Side-chain choices for a minibinder against the XerC core-binding domain

The chemical problem at this site is how to cover a helical surface where leucines, valines and aromatic rings lie beside arginines and a glutamate. Burying nonpolar surface is generally favorable, but taking water away from a charge is costly unless that charge finds a partner. The target is the core-binding domain of the tyrosine recombinase XerC from Neisseria meningitidis serogroup B, and the binder is a 90-residue minibinder.

Target sequence: MGLDGLAAYLDAYLENIVREGKSEHTVAAYRRDLQELLALLEEMPSANPSNCTRGDFVQALRRLSGRGLGERTLARKLSSWRQYCVWLV

Starting binder: PSLSEILEKIFNEAVSEIKAGGDPEEIAEKLREIAEKAANFIDSPRLKEFAKFVNDIADAIKKGKKISSHALIYLNAFFYLVFVHIEERE

Co-folded model of the target and the binder:
């Protein structure tokens, strides 16, 4: 699955968490977090619609962690991606 | 051996067994050990979040779910972040 697959399911995932009773503020925060990592992945030289590699994710996470975020803020962003990845199972 | 080295060995074994379709109970046991050791090392939100992810994967495996390549790729990338975090502090 590449960038197209990750982006294609984003709206469906967010609709699902609305149905689970998440507030609008929580859903908006998740959307920002997921879109932020997708944007970082799109910046990676090897990333493309058909393929995202382990290396792409490592570099995206390194860049995210290097933004001077507080640890709790970083952990929240990582949690958003964890939940999305588990849902895509 | 250092904690980071211990975790790396167990993590690599667990991922290899997931890809090979190994025994779900043995895989889950390894994953829960990784989660426990990481979460107990220091009070770190990053380590706690990683432990949650590893436990989510363990739970899915025990339920008979096949773990997607994207979930494994992200888990591997997250472990790299965790490995560096632990190595710098041990």
């Amino acid at each position: 699955m590449g960038l197209d697959g990750l982006a294609a399911y984003l709206d469906a995932y967010l609709e699902n968490i609305v149905r689970e009773g998440k507030s609008e503020h929580t859903v908006a925060a998740y959307r920002r977090d997921l879109q932020e990592l997708l944007a970082l992945l799109e910046e990676m030289p090897s990333a493309n619609p058909s393929n995202c590699t382990r290396g792409d994710f490592v570099q995206a996470l390194r860049r995210l962690s290097g933004r001077g975020l507080g640890e709790r803020t970083l952990a929240r962003k990582l949690s958003s991606w964890r939940q999305y990845c588990v849902w895509l199972v | 051996p250092s904690l980071s080295e211990i975790l790396e060995k167990i993590f690599n074994e667990a991922v290899s067994e997931i890809k090979a379709g190994g025994d779900p109970e043995e895989i889950a046991e390894k994953l829960r050990e990784i989660a426990e050791k990481a979460a107990n090392f220091i009070d770190s939100p990053r380590l706690k979040e990683f432990a949650k992810f590893v436990n989510d994967i363990a739970d899915a495996i025990k339920k008979g779910k096949k773990i997607s390549s994207h979930a494994l790729i992200y888990l591997n990338a997250f472990f790299y972040l965790v490995f560096v975090h632990i190595e710098e502090r041990e």

The structures here are computed, and so is every judgment that a substitution strengthens, weakens or preserves binding; nothing is measured. The starting binder meets the target mainly through its third and fourth helices. Each mutant is made from, and compared with, the best design so far, which I call the working design.

1. In terms of predicted binding, E49N is a step backward from the working design. Glu49, on binder helix 3, forms a salt bridge with target Arg82, hydrogen bonds to target Ser79 and rests against target Leu78. Asparagine is shorter and uncharged, so it probably cannot maintain that network. The mutant has no reliable modelled placement on the target, which leaves its own contacts unknown.

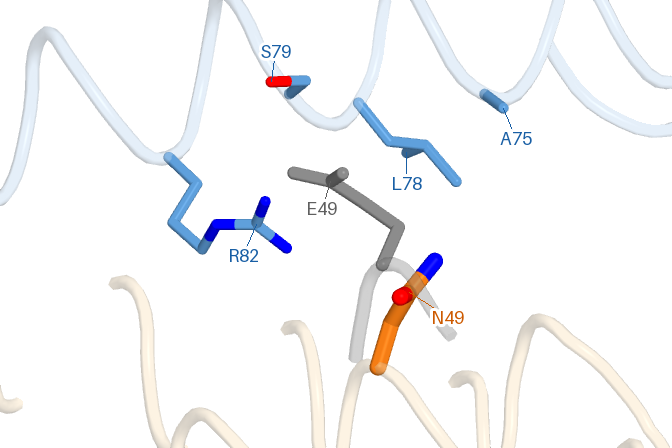
E49N is shown with the old side chain in gray, the new one in orange, and target Ala75, Leu78, Ser79 and Arg82 in blue. Each close-up shows one of several predicted models, with close polar atoms joined by dashes; a bond that most other predictions lack is treated as absent in the text.

2. With F53T, binding to the target is predicted to be impaired. Phe53, a turn further along binder helix 3, lies against target Arg82 and Val86. How the mutant docks is uncertain, but threonine offers much less nonpolar surface and is a poorer helix former, and either could matter.

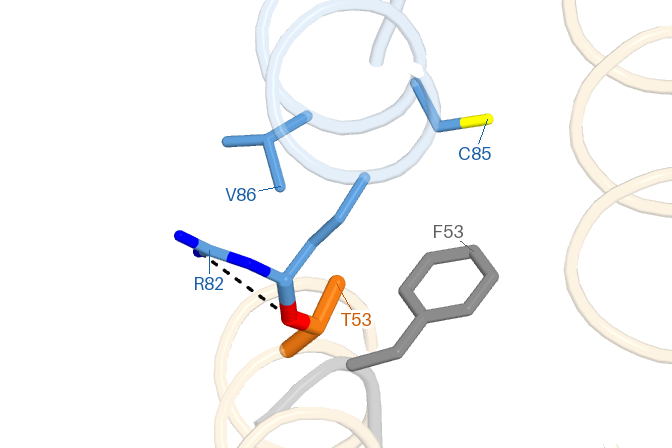
F53T is shown beside target Arg82, Cys85 and Val86.

3. The computed verdict on F53E is that it destabilizes binding. An acid might seem a reasonable neighbor for target Arg82, but no dependable complex emerges to support such a pairing. The likely cost is the loss of the ring that covers target Val86 and lies along the arginine.

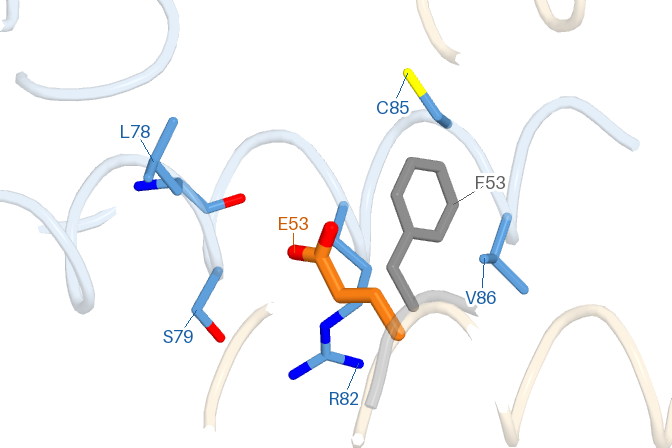
F53E is laid onto the earlier design's pose, near target Leu78, Ser79, Arg82, Cys85 and Val86.

4. Introducing F53V and H70E into the binder lowers its predicted affinity. Besides the Phe53 ring, this removes His70 of binder helix 4, which touches target Met1 and Leu6. Valine may be too small, and glutamate may sit poorly by those nonpolar residues. With both changed together and the docking unresolved, neither can be singled out.

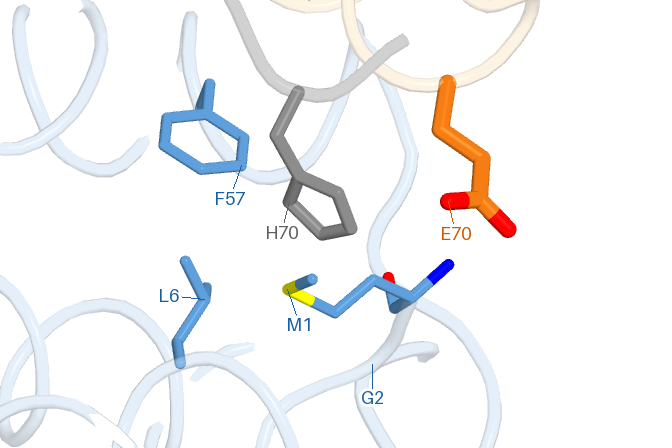
H70E is laid onto the earlier design's pose, with target Met1, Gly2, Leu6 and Phe57.

5. R46L is likely, by the prediction, to be detrimental to binding. Arg46, near the start of binder helix 3, makes a salt bridge with target Glu71. Leucine has neither the charge nor the reach for that interaction, which plausibly explains the result, although the mutant cannot be placed with confidence.

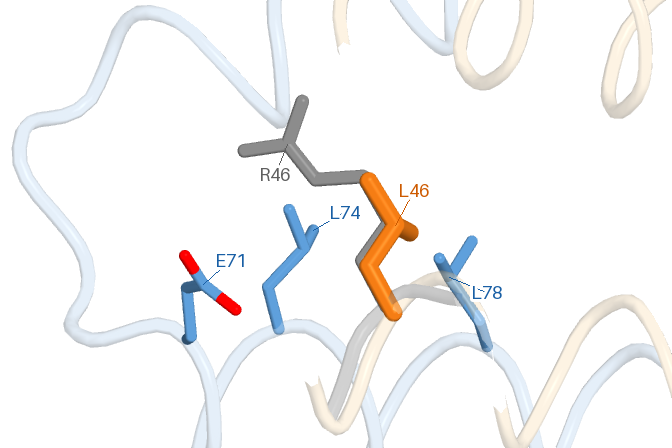
R46L is shown with target Glu71, Leu74 and Leu78.

6. The binder bearing E49S underperforms the working design in computed binding. Serine can hydrogen bond, but it is probably too short to replace glutamate at target Ser79, and it cannot balance the charge of target Arg82. As with asparagine, no well-defined complex results, suggesting that polarity alone is insufficient here.

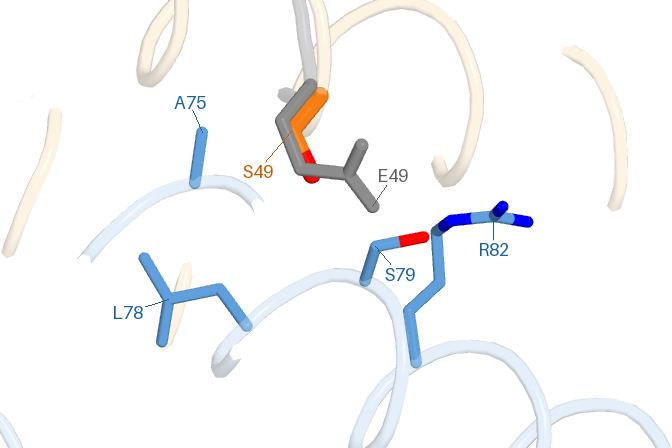
E49S is shown facing target Ala75, Leu78, Ser79 and Arg82.

7. For modelled binding, E49M with K66F is a step down. Methionine keeps roughly the length of binder Glu49 but lacks the carboxylate that engages target Ser79 and Arg82. Lys66, in a binder loop, only grazes target Val89. Losing the acid would fit the other position 49 mutants, but the new geometry is uncertain and K66F may contribute. The starting binder remains the working design.

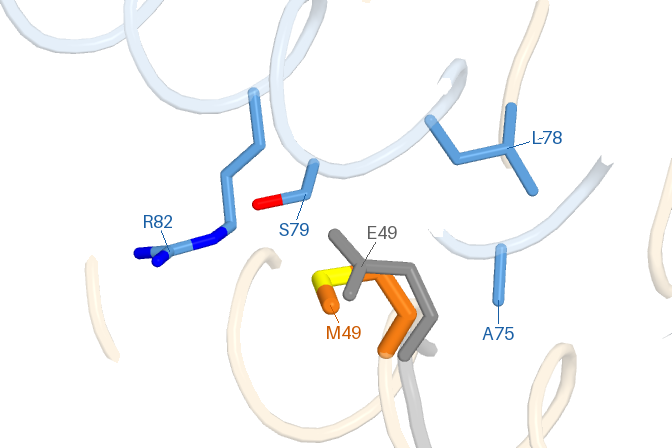
E49M is shown near target Ala75, Leu78, Ser79 and Arg82.

8. With N76K and V84E together, predicted binding is greatly improved. Both sit on binder helix 4. Asn76 touches target Arg54, whereas Lys76 lies against target Phe57. Val84 has no consistent partner, whereas Glu84 forms a salt bridge with target Arg62. Binder Glu8 also gains a salt bridge with target Arg54, while some contacts lapse, including the hydrogen bond from binder Glu49 to target Ser79. Better pairing of the target's arginines is a reasonable explanation, though neither substitution is tested alone. Both are carried forward.

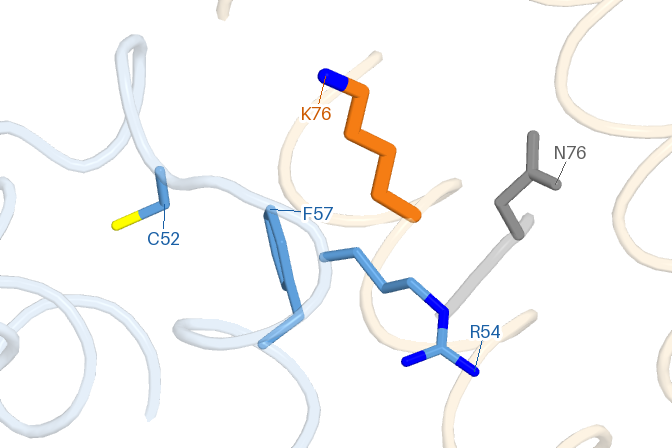
N76K is shown with target Cys52, Arg54 and Phe57.

9. For I67M, the computed verdict is neutral for binding. This binder loop residue contacts target Val89 as either isoleucine or methionine, and nonpolar contacts elsewhere are both gained and lost. The position appears to accept either hydrophobic shape. The working design keeps Ile67.

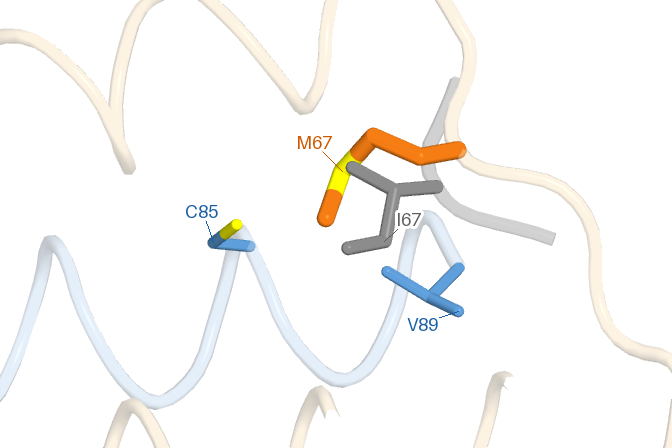
I67M is shown beside target Cys85 and Val89.

10. Introducing A77V sharply lowers the binder's predicted affinity. Ala77, on binder helix 4, nestles against target Leu37, Phe57 and Trp81. Valine keeps the aromatic neighbors but loses Leu37, and binder Ile67 and Ala71 lose touch with target Val89 and Leu88, respectively. My reading is that the branched side chain is too bulky for this close approach and shifts the helix.

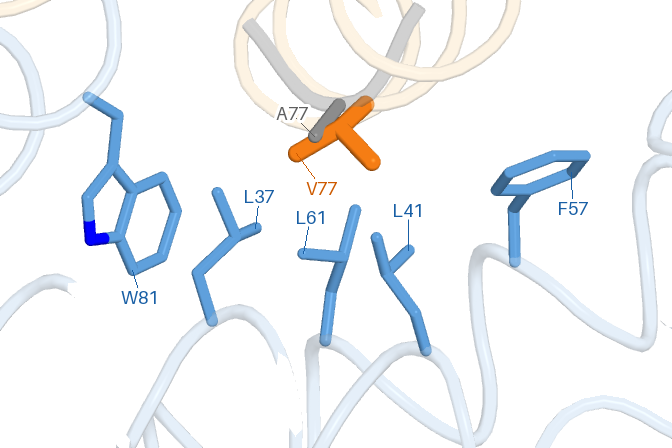
A77V is shown among target Leu37, Leu41, Phe57, Leu61 and Trp81.

11. A71K is expected to be highly detrimental to binding. Ala71, early in binder helix 4, sets its methyl group against target Leu88. Lysine would bring a long, charged side chain to what looks like a snug nonpolar contact. That mismatch is an inference, since the mutant yields no trustworthy bound arrangement.

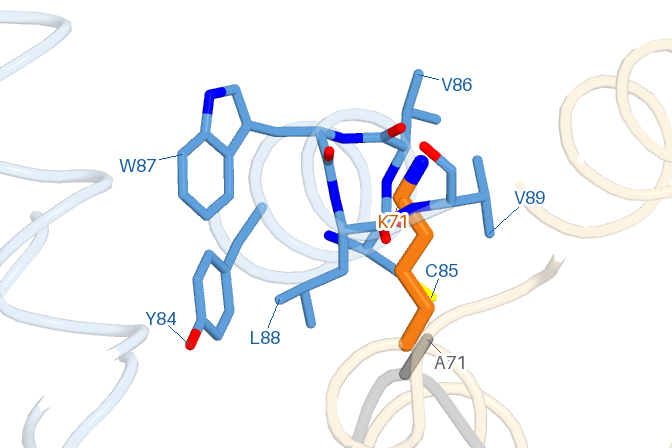
A71K is laid onto the earlier design's pose, alongside target Tyr84 through Val89.

12. The binder bearing F53D falls far short of the working design in predicted binding. Binder Phe53 now lies against target Arg82 and Cys85. Aspartate touches target Val86 and does form a salt bridge with Arg82, but it gives up Cys85, and binder Glu49 loses contact with target Leu78. A new ion pair evidently need not be a gain: together with F53T and F53E, this suggests that the ring's broad nonpolar surface is worth more.

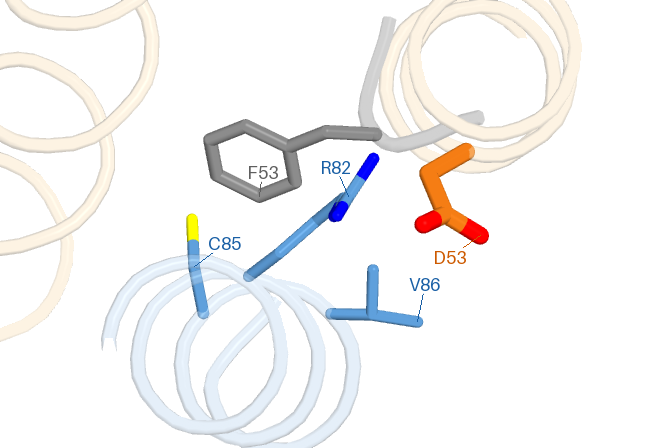
F53D is shown with target Arg82, Cys85 and Val86.

13. In terms of computed binding, F78M is a large step backward. Phe78, on binder helix 4, touches target Leu78, and methionine reaches both that leucine and target Trp81. These local contacts do not explain the drop. Elsewhere, binder Ala71 loses target Leu88 and binder Ile73 loses target Leu6 and Ser50, while new hydrogen bonds form to target Glu71, so the binder may be seated differently.

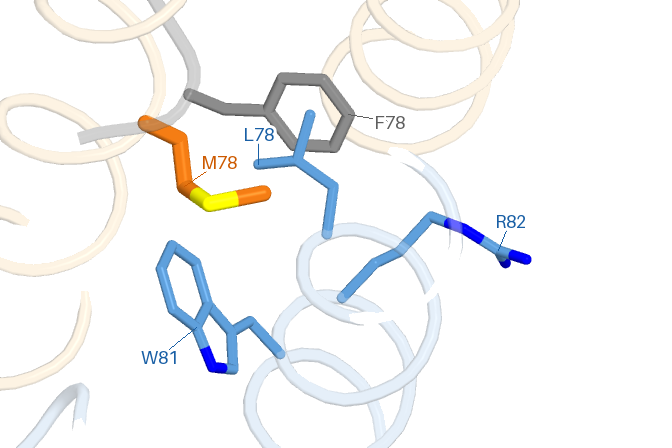
F78M is shown near target Leu78, Trp81 and Arg82.

14. Under H70R, modelled binding is impaired. Binder His70 contacts target Leu6 and Leu88 in the working design, but arginine retains only Leu6. The neighboring binder Ala71 also loses target Leu88, although contacts appear elsewhere. A compact ring probably suits this nonpolar patch better than a long, charged chain.

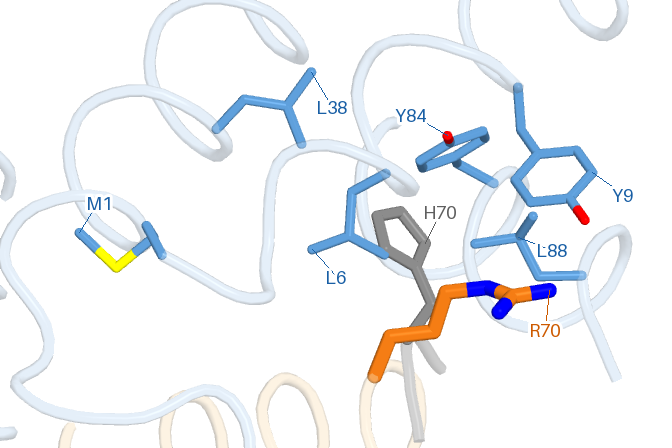
H70R is shown with target Met1, Leu6, Tyr9, Leu38, Tyr84 and Leu88.

15. The prediction for D56E is that it stabilizes binding. Asp56, on binder helix 3, already forms a salt bridge with target Arg82 and touches target Val86. Glutamate preserves both interactions and also rests against the arginine. The extra methylene plausibly lets the same charge make a closer fit. D56E joins N76K and V84E in the working design.

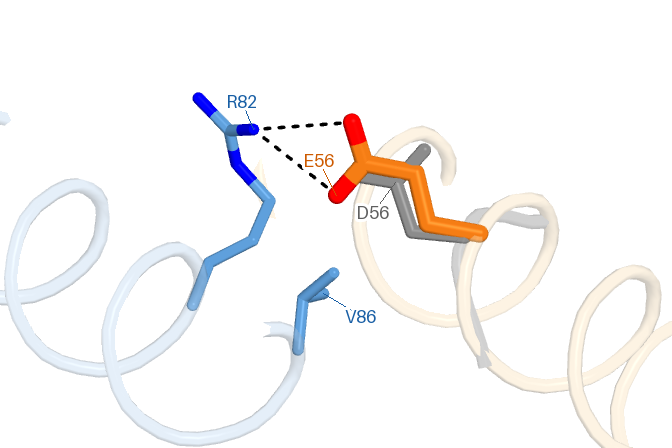
D56E is shown beside target Arg82 and Val86.

16. Introducing F53W and Y74L greatly reduces predicted affinity. Tryptophan at binder position 53 keeps the contacts with target Arg82 and Cys85. Tyr74, on binder helix 4, hydrogen bonds to the backbone of target Leu34 and sits among target Leu34, Leu37, Leu38, Trp81, Tyr84 and Cys85. Leucine has no hydroxyl and reaches only Leu37 and Cys85. The visible loss is mostly at position 74, but the larger ring at 53 could carry its own cost.

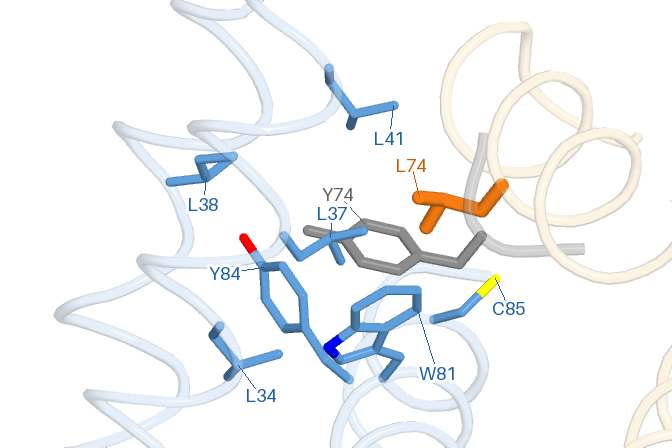
Y74L is shown among target Leu34, Leu37, Leu38, Trp81, Tyr84 and Cys85.

17. R46Y with E87D is expected to be strongly detrimental to binding. Binder Arg46 pairs with target Glu71 and lies along target Leu74 and Leu78, while Glu87, late in binder helix 4, pairs with target Arg62. Tyrosine removes the positive charge and aspartate shortens the acid's reach. Either salt bridge could be at stake, but the mutant's placement is too uncertain to tell.

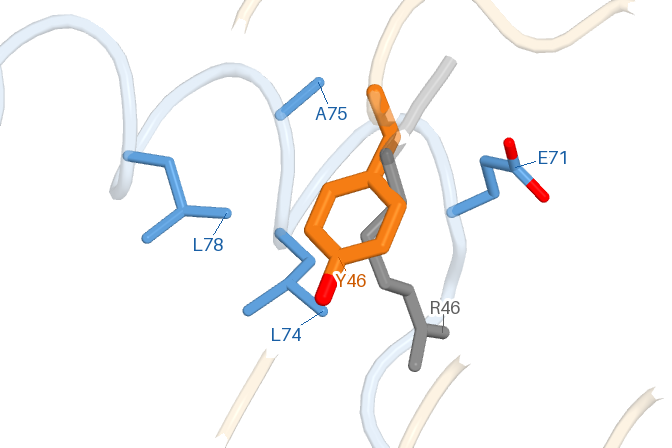
R46Y is shown with target Glu71, Leu74, Ala75 and Leu78.

18. The binder bearing H70D and Y74L performs far below the working design in computed binding. Binder His70 here hydrogen bonds to target Tyr84 and also touches target Met1, Leu6, Tyr9 and Leu88; aspartate meets only target Gly5 and Leu6. Leucine at binder position 74 again lacks the hydrogen bond to target Leu34 and the contacts with target Trp81 and Tyr84. Both mutants containing Y74L fare very poorly, which implicates the tyrosine without isolating it.

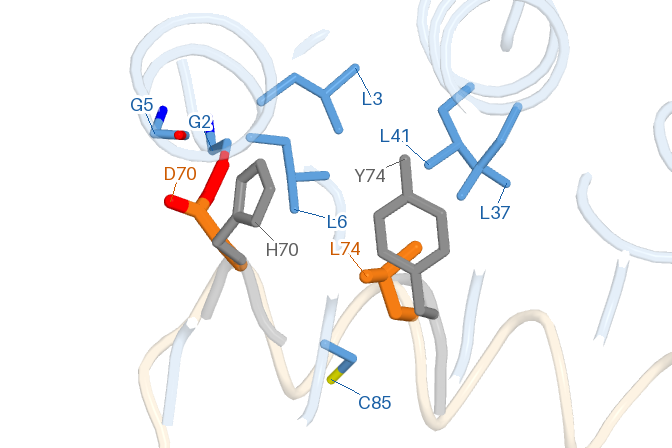
Y74L and H70D are shown near target Leu3, Gly5, Leu6, Leu37, Leu41 and Cys85.

19. In terms of predicted binding, F78G is an improvement over the working design. The ring that touches target Leu78 is gone, and glycine only skims target Leu78 and Trp81. Meanwhile, binder Glu49 regains its hydrogen bond to target Ser79, binder Phe53 reaches target Trp81, and binder Tyr80 meets target Leu61. Some contacts lapse, including that of binder Ala77 with target Phe57. Glycine usually costs helix stability, but here removing the side chain may let its neighbors settle against the target, which the still bulky methionine would not allow. F78G is kept.

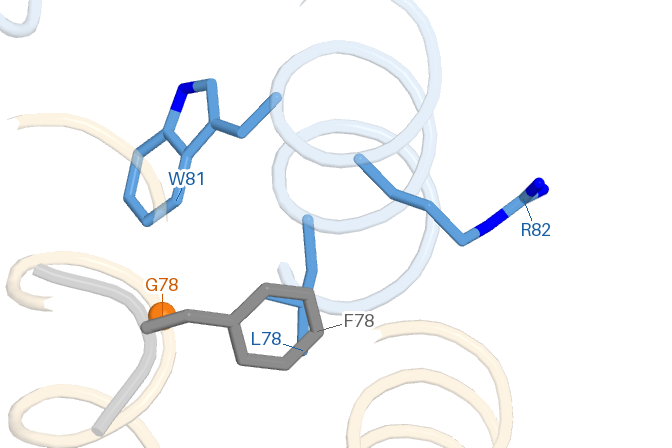
F78G is shown near target Leu78, Trp81 and Arg82.

The best design overall carries D56E, N76K, F78G and V84E. It is predicted to bind far better than the starting binder, and its interface is modelled with confidence.

Final sequence: PSLSEILEKIFNEAVSEIKAGGDPEEIAEKLREIAEKAANFIDSPRLKEFAKFVNEIADAIKKGKKISSHALIYLKAGFYLVFEHIEERE

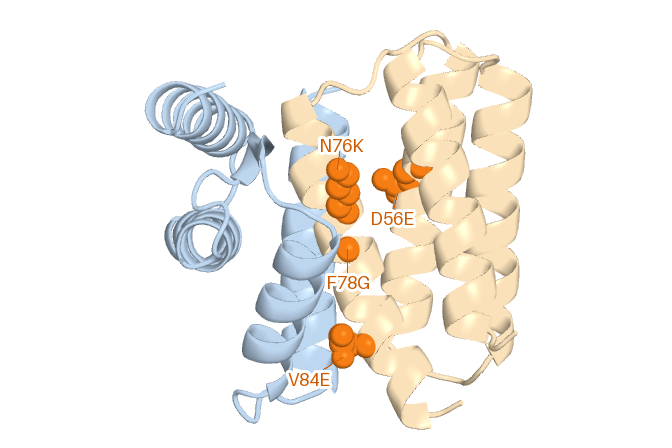
The whole final complex is shown with the target in pale blue, the binder in pale orange and the side chains that differ from the start as orange spheres.

As for what this target wants, the predictions favor long, complementary charged side chains around a closely fitted nonpolar center. On binder helix 3, that means arginine at 46 for target Glu71 and glutamates at 49 and 56 for target Arg82, with phenylalanine at 53 covering the adjacent surface. On helix 4, Lys76 and Glu84 are favored as a pair, facing target Phe57 and Arg62, although in the final model Glu84 touches that arginine without a salt bridge. Binder Glu8 supplies a partner for target Arg54.

Against the target's leucines and aromatics, the predictions favor binder His70 and, on less direct evidence, Tyr74, both rings that combine nonpolar contact with a hydrogen bond. They favor small residues nearby, namely alanine at binder positions 71 and 77 and glycine at 78, while loop position 67 accepts isoleucine or methionine. They argue against removing the charge at 46 or 49, trading the rings at 53, 70 or 74 for smaller or charged side chains, and adding bulk at 71, 77 or 78.